# Nanobody variants against orotate phosphoribosyltransferase

The nanobody covers a largely hydrophobic surface of orotate phosphoribosyltransferase from Flavobacteriia. A methionine-rich helical stretch lies beside nonpolar side chains from strands and loops, and the loops also bring charged residues to the site. All structures and outcomes here come from computed predictions of the interface, not from measured affinities.

Target sequence: MNLESRTVQTQKTPQQLFEFLTQVENYKQLMPDDTKFETHDDDKFLFGLKGMPEIKLGLQESVPFTNVTLGSTSDKLAFTLSCDIEQVANGSQAQLIFNGDFNAMMTMMIKSPIKKFLEQLASGLEKL

Starting nanobody sequence: EVQLVESGGGLVQAGGSLRLSCAASGFTFSSYMMGWYRQAPGKQRVVVASIISTGSAYYPDSVKGRFTISRDNAKNTVYLQMNSLKPEDTAVYYCAKLNPFSPGDYEHWGQGTQVTVSS

Here is the predicted structure of the unmutated complex.
């Protein structure tokens, strides 16, 4: 399964956006105010989407100023949430990508909630 | 403690109907996907229906159009309506709390309820 947000613009430079997204506590700002959110070990966090079990993510290898990647903390299922960053005249252009190897049943069930989540994060980036 | 209690199984003739119920407790029911699985003797447990908290449902082709999953979040209950039953539907039916982000770690299963379809 591969899902993408709309592309958004922010006034943060690619370096500023990269540094923002590599500090996991900052993801709380991108979520609805009533979202369960907890950080762990400086590089991990969990959050609760409405109607979904908790999702745990950790910072993975990223490409400075062009890509931030968060990955699942579970050894049993690999999925990633990443942000591609591109310089534009007045800041950065960003797109969020969710990628994971889910069976057909799970893909059909989680696709819409995850797409909503990506769009919500993208809207949060746009307001920075 | 999470508990899932299935009921409504029994013996029925081919072409008949049964409605299974699963009473859930010990967790925030409205926050989880729920599913029905079945296991025939000597076979692996397989999904026959799943449902997210907002009501969207999934069915494999083997039961599509005959089985309907539903949930009542106010009563913490999930249901399986089984119509046009076939002898091949004979199995123990289990209710499950589903976590799509940890698929190898089903958090809980019920005790199961036997469904027997005679020809």
């Amino acid at each position: 399964m591969n899902l993408e947000s709309r592309t958004v613009q922010t006034q943060k430079t690619p370096q500023q956006l990269f540094e923002f997204l590599t500090q996991v506590e900052n993801y709380k700002q991108l979520m609805p105010d009533d979202t369960k959110f907890e950080t762990h070990d400086d590089d991990k966090f969990l959050f609760g989407l409405k109607g979904m079990p908790e999702i745990k993510l950790g910072l993975q290898e990223s490409v400075p100023f062009t890509n931030v990647t968060l990955g699942s903390t579970s050894d049993k299922l690999a999925f990633t949430l990443s942000c591609d960053i591109e310089q534009v005249a007045n800041g950065s252009q960003a797109q969020l990508i969710f990628n994971g190897d889910f069976n057909a049943m799970m893909t059909m069930m989680i696709k819409s909630p995850i797409k909503k989540f990506l769009e919500q994060l993208a809207s949060g980036l746009e307001k920075l | 403690e999470v508990q899932l209690v299935e009921s409504g199984g029994g013996l029925v003739q081919a072409g008949g109907s049964l409605r299974l119920s699963c009473a859930a407790s010990g967790f925030t029911f409205s926050s989880y996907m729920m599913g029905w699985y079945r296991q025939a003797p000597g076979k692996q447990r397989v999904v026959v229906a799943s449902i997210i908290s907002t009501g969207s449902a999934y069915y494999p082709d083997s039961v599509k159009g005959r089985f309907t999953i539903s949930r009542d979040n106010a009563k913490n209950t999930v249901y399986l309506q089984m119509n046009s039953l076939k002898p091949e539907d004979t199995a123990v039916y289990y209710c499950a709390k589903l976590n799509p982000f940890s698929p190898g770690d089903y958090e809980h299963w019920g005790q199961g309820t036997q469904v027997t379809v005679s020809s």

Numbering is sequential along each chain, not by an antibody scheme. In the starting model, the binder's CDR3 lies against target residues including Pro53, Phe79 and Ile110, while CDR1, CDR2 and framework Val47 cover the helical methionines. Each candidate is made from the running best, initially the starting design, and compared with it.

## 1. Pro100→Phe

The Pro100→Phe variant is predicted to bind the target worse. In CDR3, Pro100 rests against target Pro53, Met106 and Ile110, whereas the variant has no reliable pose. Proline is compact and restricts the backbone, so phenylalanine may crowd the site or loosen the loop.

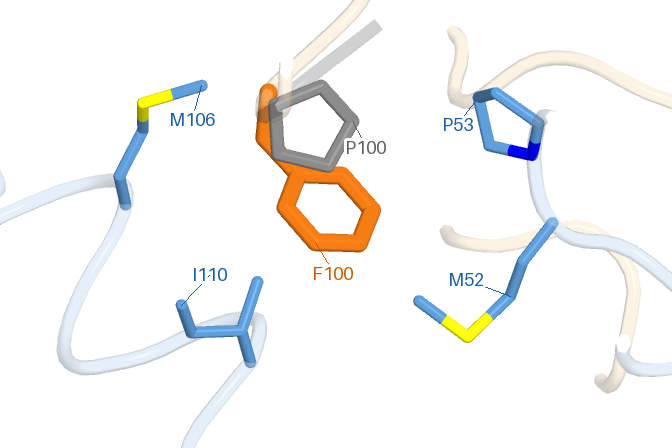
Binder Pro100→Phe, with the old side chain in gray, the new one in orange, and target Met52, Pro53, Met106 and Ile110 in blue. Each close-up shows one of several predicted models, with close polar atoms joined by dashes; the text counts only contacts that most of the models share.

## 2. Ser53→Glu

The predicted effect of Ser53→Glu is unfavorable for binding. Ser53 in CDR2 only grazes target Gly51, and the glutamate variant cannot be placed with confidence. A longer, charged side chain may be hard to accommodate so near the target's loop backbone.

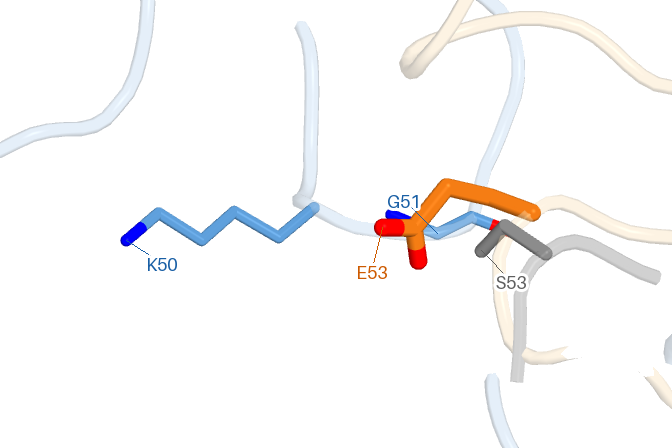
Binder Ser53→Glu beside target Lys50 and Gly51.

## 3. Phe101→Leu

Scoring Phe101→Leu suggests poorer predicted binding. Phe101 in CDR3 nestles among target Met52, Ile55, Phe79, Phe102, Ile110 and Ile114. No dependable pose emerges with leucine, which is still hydrophobic but probably cannot fill this space as the broad aromatic ring does.

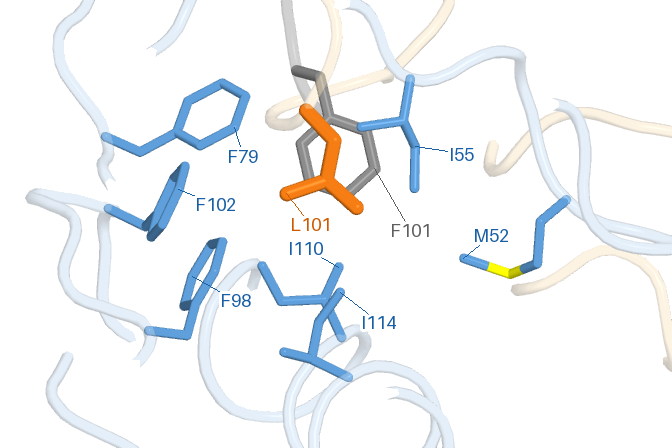
Binder Phe101→Leu among target Met52, Ile55, Phe79, Phe98, Phe102, Ile110 and Ile114.

## 4. Met33→Arg and Pro103→Phe

With Met33→Arg and Pro103→Phe together, the nanobody is expected to bind worse. Met33 in CDR1 lies against target Met106 and Met109, and Pro103 in CDR3 against target Leu77; the new contacts are uncertain. Burying a charge among methionines could be costly, as could replacing a rigid proline with a bulky residue, but neither mutation is tested alone.

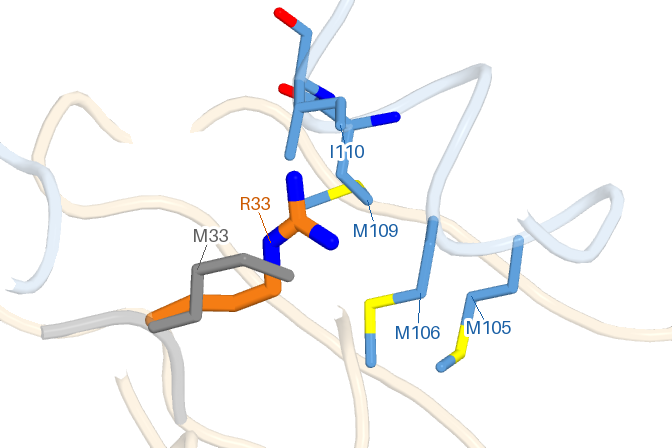
Binder Met33→Arg, laid onto the earlier design's pose, with target Met105, Met106, Met109 and Ile110.

## 5. Ile52→Phe

For Ile52→Phe, the computed effect on binding is unfavorable. Ile52 in CDR2 meets target Met109, and the variant lacks a trustworthy pose. Both side chains are nonpolar, so the difficulty is more likely the ring's size or shape.

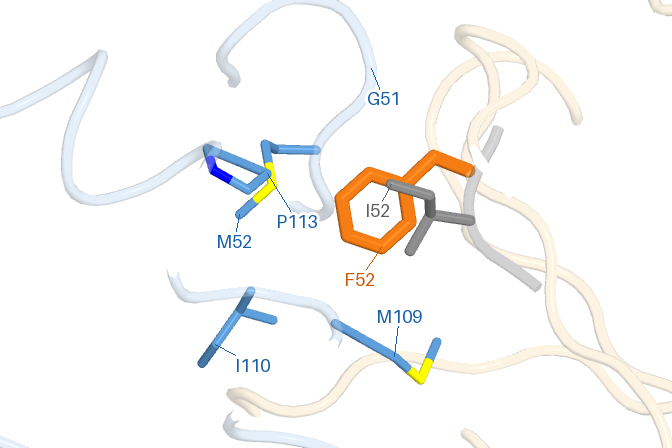
Binder Ile52→Phe with target Gly51, Met52, Met109, Ile110 and Pro113.

## 6. Ser53→Val and Phe101→Leu

Modelling Ser53→Val with Phe101→Leu predicts poorer binding. In the running best, binder Ser53 brushes target Gly51 and binder Phe101 occupies the hydrophobic cluster around target Phe79. The candidate cannot be positioned reliably. Leucine alone is already unfavorable and may account for the result, leaving valine's effect unknown.

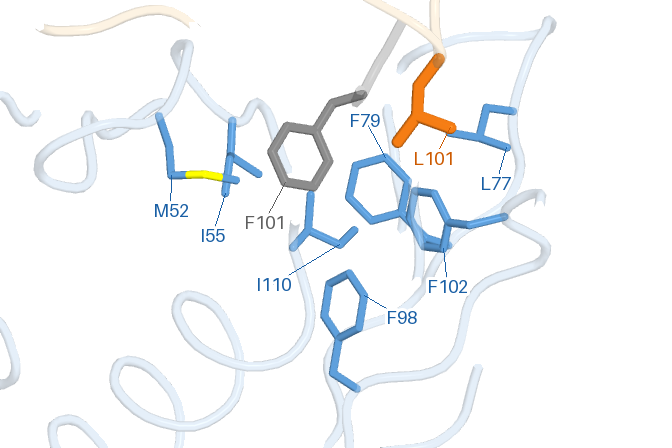
Binder Phe101→Leu, laid onto the earlier design's pose, with target Met52, Ile55, Leu77, Phe79, Phe98, Phe102 and Ile110.

## 7. Tyr58→Val

The Tyr58→Val variant is predicted to bind about as well as the running best. Tyr58 in CDR2 spans target Met105, Met108 and Met109, while the shorter valine reaches only Met108 and Met109. Elsewhere, binder Met33 gains contact with target Met52, and binder Ser50 with target Met109, which may offset the loss. The running best keeps tyrosine.

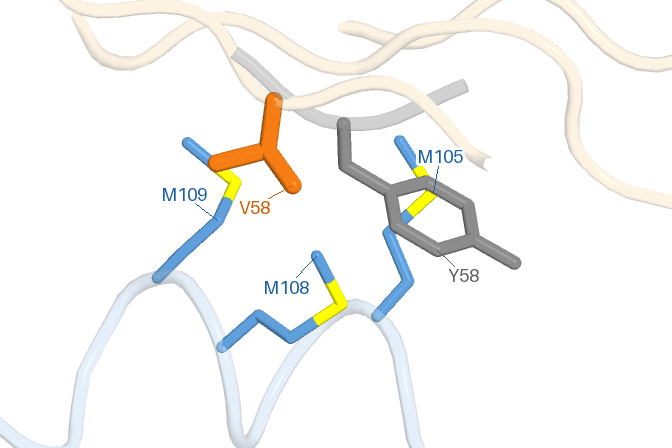
Binder Tyr58→Val against target Met105, Met108 and Met109.

## 8. Ser53→Ile and Ser56→Thr

The predicted effect of Ser53→Ile plus Ser56→Thr is unfavorable for binding. These CDR2 serines lightly touch target Gly51 and Met109, respectively, and the variant's pose is uncertain. Both replacements branch next to the backbone and could crowd the loop, but their effects cannot be separated.

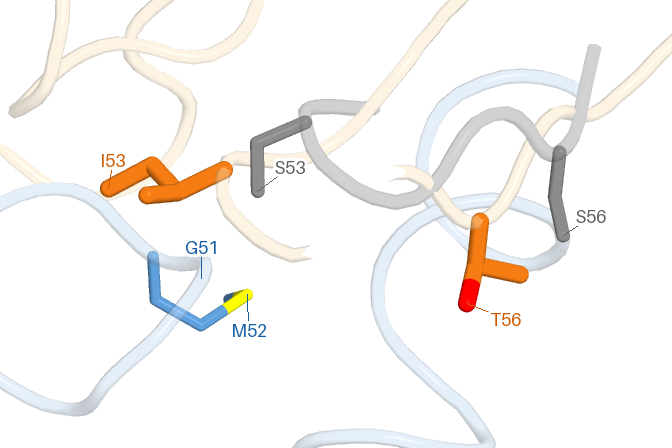
Binder Ser53→Ile and Ser56→Thr with target Gly51 and Met52.

## 9. Ser53→Asp

Scoring Ser53→Asp points to weaker predicted binding. Binder Ser53 just reaches target Gly51, and no reliable pose shows where aspartate would sit. Since the shorter acid is unfavorable too, glutamate's length is unlikely to be the whole problem. Negative charge, or any bulk beyond serine, may suit this spot poorly.

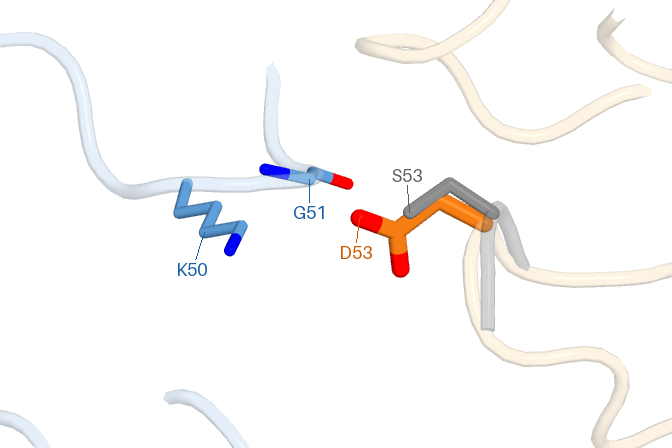
Binder Ser53→Asp, laid onto the earlier design's pose, near target Lys50 and Gly51.

## 10. Tyr58→Leu

For the Tyr58→Leu variant, binding is predicted to be worse. Binder Tyr58 covers target Met105, Met108 and Met109, but the leucine variant yields no convincing pose. Lost bulk alone is an unlikely cause because the smaller valine is tolerated, and the contacts do not explain the difference.

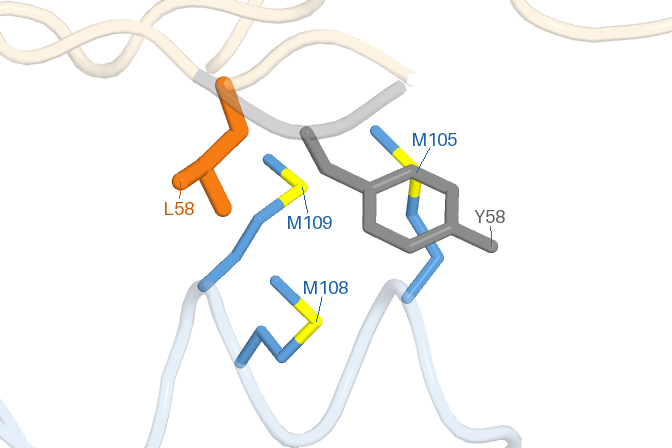
Binder Tyr58→Leu against target Met105, Met108 and Met109.

## 11. Met33→Ile

The computed effect of Met33→Ile is favorable for binding. This CDR1 position exchanges contacts with target Met106 and Met109 for contact with target Pro53. Isoleucine stays nonpolar and is less flexible than methionine, so it may settle into the interface at a lower cost, though the contacts alone do not explain the gain. This candidate becomes the running best.

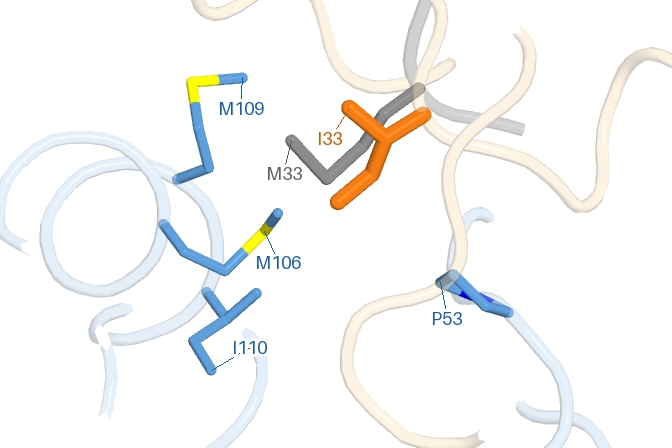
Binder Met33→Ile with target Pro53, Met106, Met109 and Ile110.

## 12. Ser102→Glu

Scoring Ser102→Glu suggests better predicted binding. Ser102 in CDR3 skims target Leu77; glutamate keeps that light contact and also just reaches target Lys56. Attraction between the acid and the lysine is a plausible reason, although their contact is marginal in this model. Glu102 joins Ile33 in the running best.

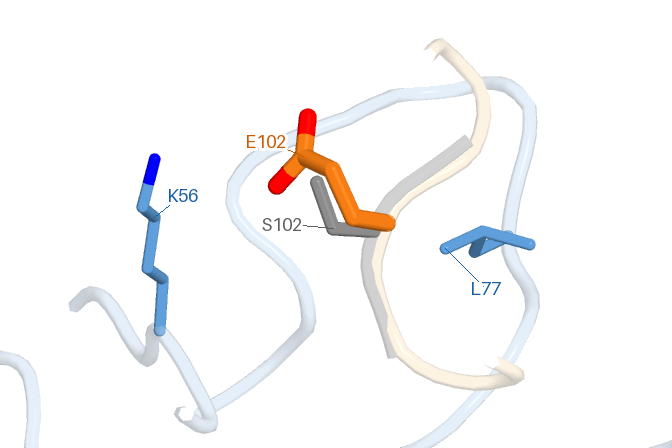
Binder Ser102→Glu near target Lys56 and Leu77.

## 13. Ser31→Val

The Ser31→Val variant is expected to bind worse. At this CDR1 position, serine and valine both make only glancing contact with target Gly51, Met52 and Pro53. The contacts give no clear cause, though valine may lose serine's favorable interaction with water without gaining any packing.

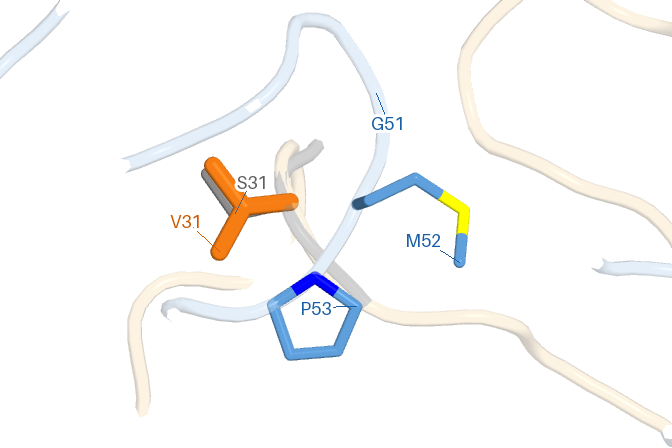
Binder Ser31→Val beside target Gly51, Met52 and Pro53.

## 14. Ser53→Gly and Asn99→Asp

For Ser53→Gly with Asn99→Asp, the predicted effect on binding is favorable. Binder Ser53, which by now rests against target Gly51, gives way to a glycine that forms a backbone-to-backbone hydrogen bond with it. In CDR3, Asp99 contacts target Pro53 just as asparagine does. Binder Ser50 and Tyr58 pick up target Met109, and binder Thr54 meets target Lys50, while binder Pro100 loses contact with target Phe102.

Removing the side chain may let CDR2 approach more closely, consistent with the poorer predictions for candidates with larger residues there. Neither mutation is isolated, however, so the gain belongs to the pair, and both enter the running best.

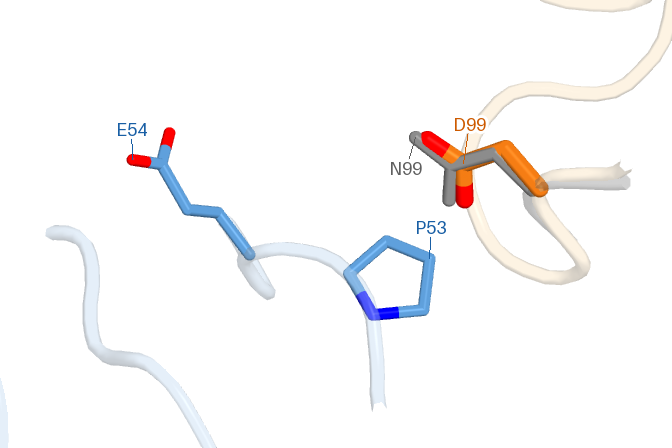
Binder Asn99→Asp beside target Pro53 and Glu54.

## 15. Ser31→Tyr

Modelling Ser31→Tyr predicts poorer binding. Despite its size, the binder's new tyrosine only brushes target Gly51, Met52 and Pro53, as serine does. The contacts again leave the loss unexplained, but as with valine, the added nonpolar surface appears to find no useful partner.

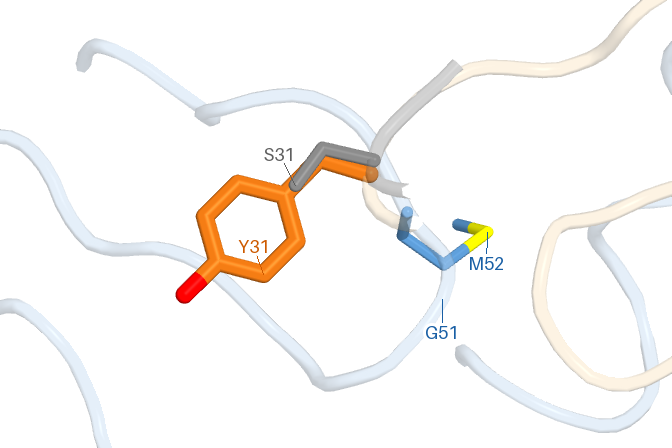
Binder Ser31→Tyr beside target Gly51 and Met52.

## 16. Asp105→Gly

The Asp105→Gly variant is predicted to bind better. Asp105 in CDR3 lies against target Lys76 and forms a salt bridge with it, but also sits near the like charge of target Asp75. Glycine makes no steady target contact. Binder Ile33, Pro100 and Pro103 gain contacts with target Met106, Phe102 and Ser74, respectively. Meanwhile, binder Pro100 loses target Pro53 and Ile110, and binder Phe101 loses target Ile114.

Relief of charge repulsion, or freedom for the loop to resettle, may outweigh the lost salt bridge. Gly105 is carried into the running best.

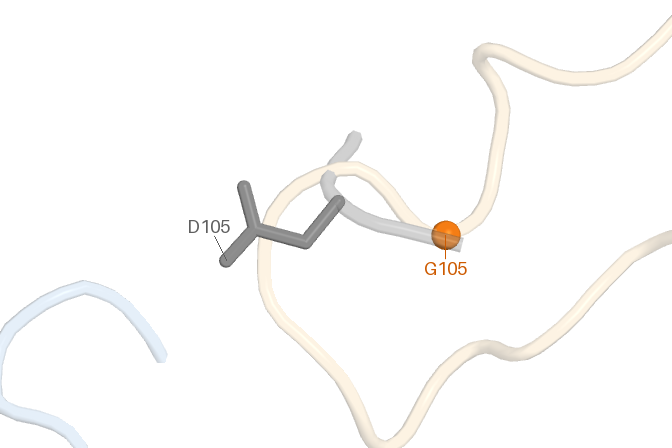
Binder Asp105→Gly, with the old binder laid onto the new pose and no target residue close enough to be drawn.

## 17. Tyr32→Phe

The computed effect of Tyr32→Phe is roughly neutral for binding. Either ring at this CDR1 position rests on target Pro53, suggesting that the hydroxyl contributes little. The running best retains tyrosine.

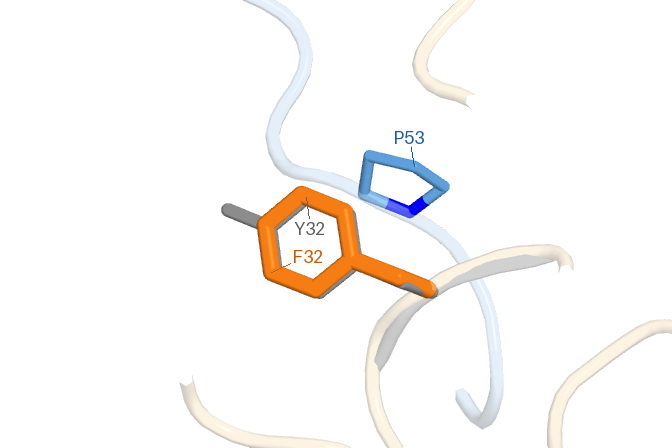
Binder Tyr32→Phe against target Pro53.

## The overall best design

Candidate 16 is the overall best, carrying Met33→Ile, Ser53→Gly, Asn99→Asp, Ser102→Glu and Asp105→Gly. It is predicted to bind far better than the starting design, and its interface is modelled with confidence. In this complex, binder Glu102 forms a salt bridge with target Lys56.

Final nanobody sequence: EVQLVESGGGLVQAGGSLRLSCAASGFTFSSYIMGWYRQAPGKQRVVVASIIGTGSAYYPDSVKGRFTISRDNAKNTVYLQMNSLKPEDTAVYYCAKLDPFEPGGYEHWGQGTQVTVSS

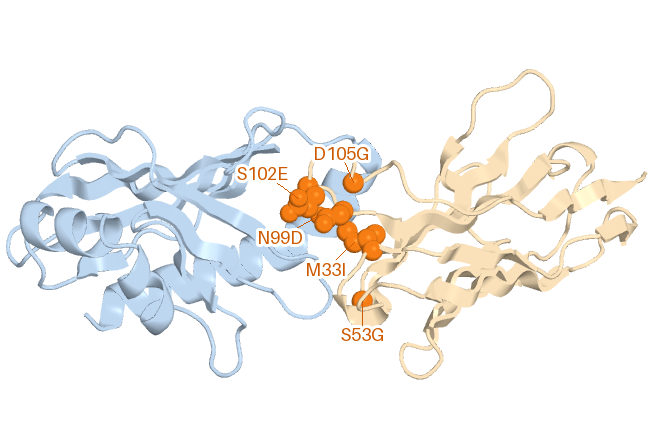
The whole final complex, with the target in pale blue, the binder in pale orange and the side chains that differ from the start as orange spheres.

## What this target wants from a binder

The predictions favor a closely fitted hydrophobic center. Binder Phe101 supplies an aromatic ring to target Met52, Pro53, Ile55, Phe79, Phe102 and Ile110, with the compact Pro100 beside it in CDR3. Binder Ile33 and Ile52 offer branched nonpolar side chains to target Met106 and Met109, and binder Val47, Ser50, Tyr58, Leu98 and Tyr106 add to the cover over the helical methionines. Binder position 32 accepts tyrosine or phenylalanine, while position 58 tolerates valine but not leucine.

Around that center, the predictions favor serine at binder position 31, glycine at 53 together with aspartate at 99, glutamate at 102 and glycine at 105. Charge appears to depend on its whole neighborhood: an acid is favored near target Lys56, but glycine is preferred where target Lys76 adjoins Asp75.

The changes to avoid in the binder, according to the models, are leucine at 101, phenylalanine at 52 or 100, an acid at 53, and valine or tyrosine at 31. Arginine at 33, phenylalanine at 103, valine or isoleucine at 53, and threonine at 56 appear only in unfavorable pairs, so the evidence against each is weaker.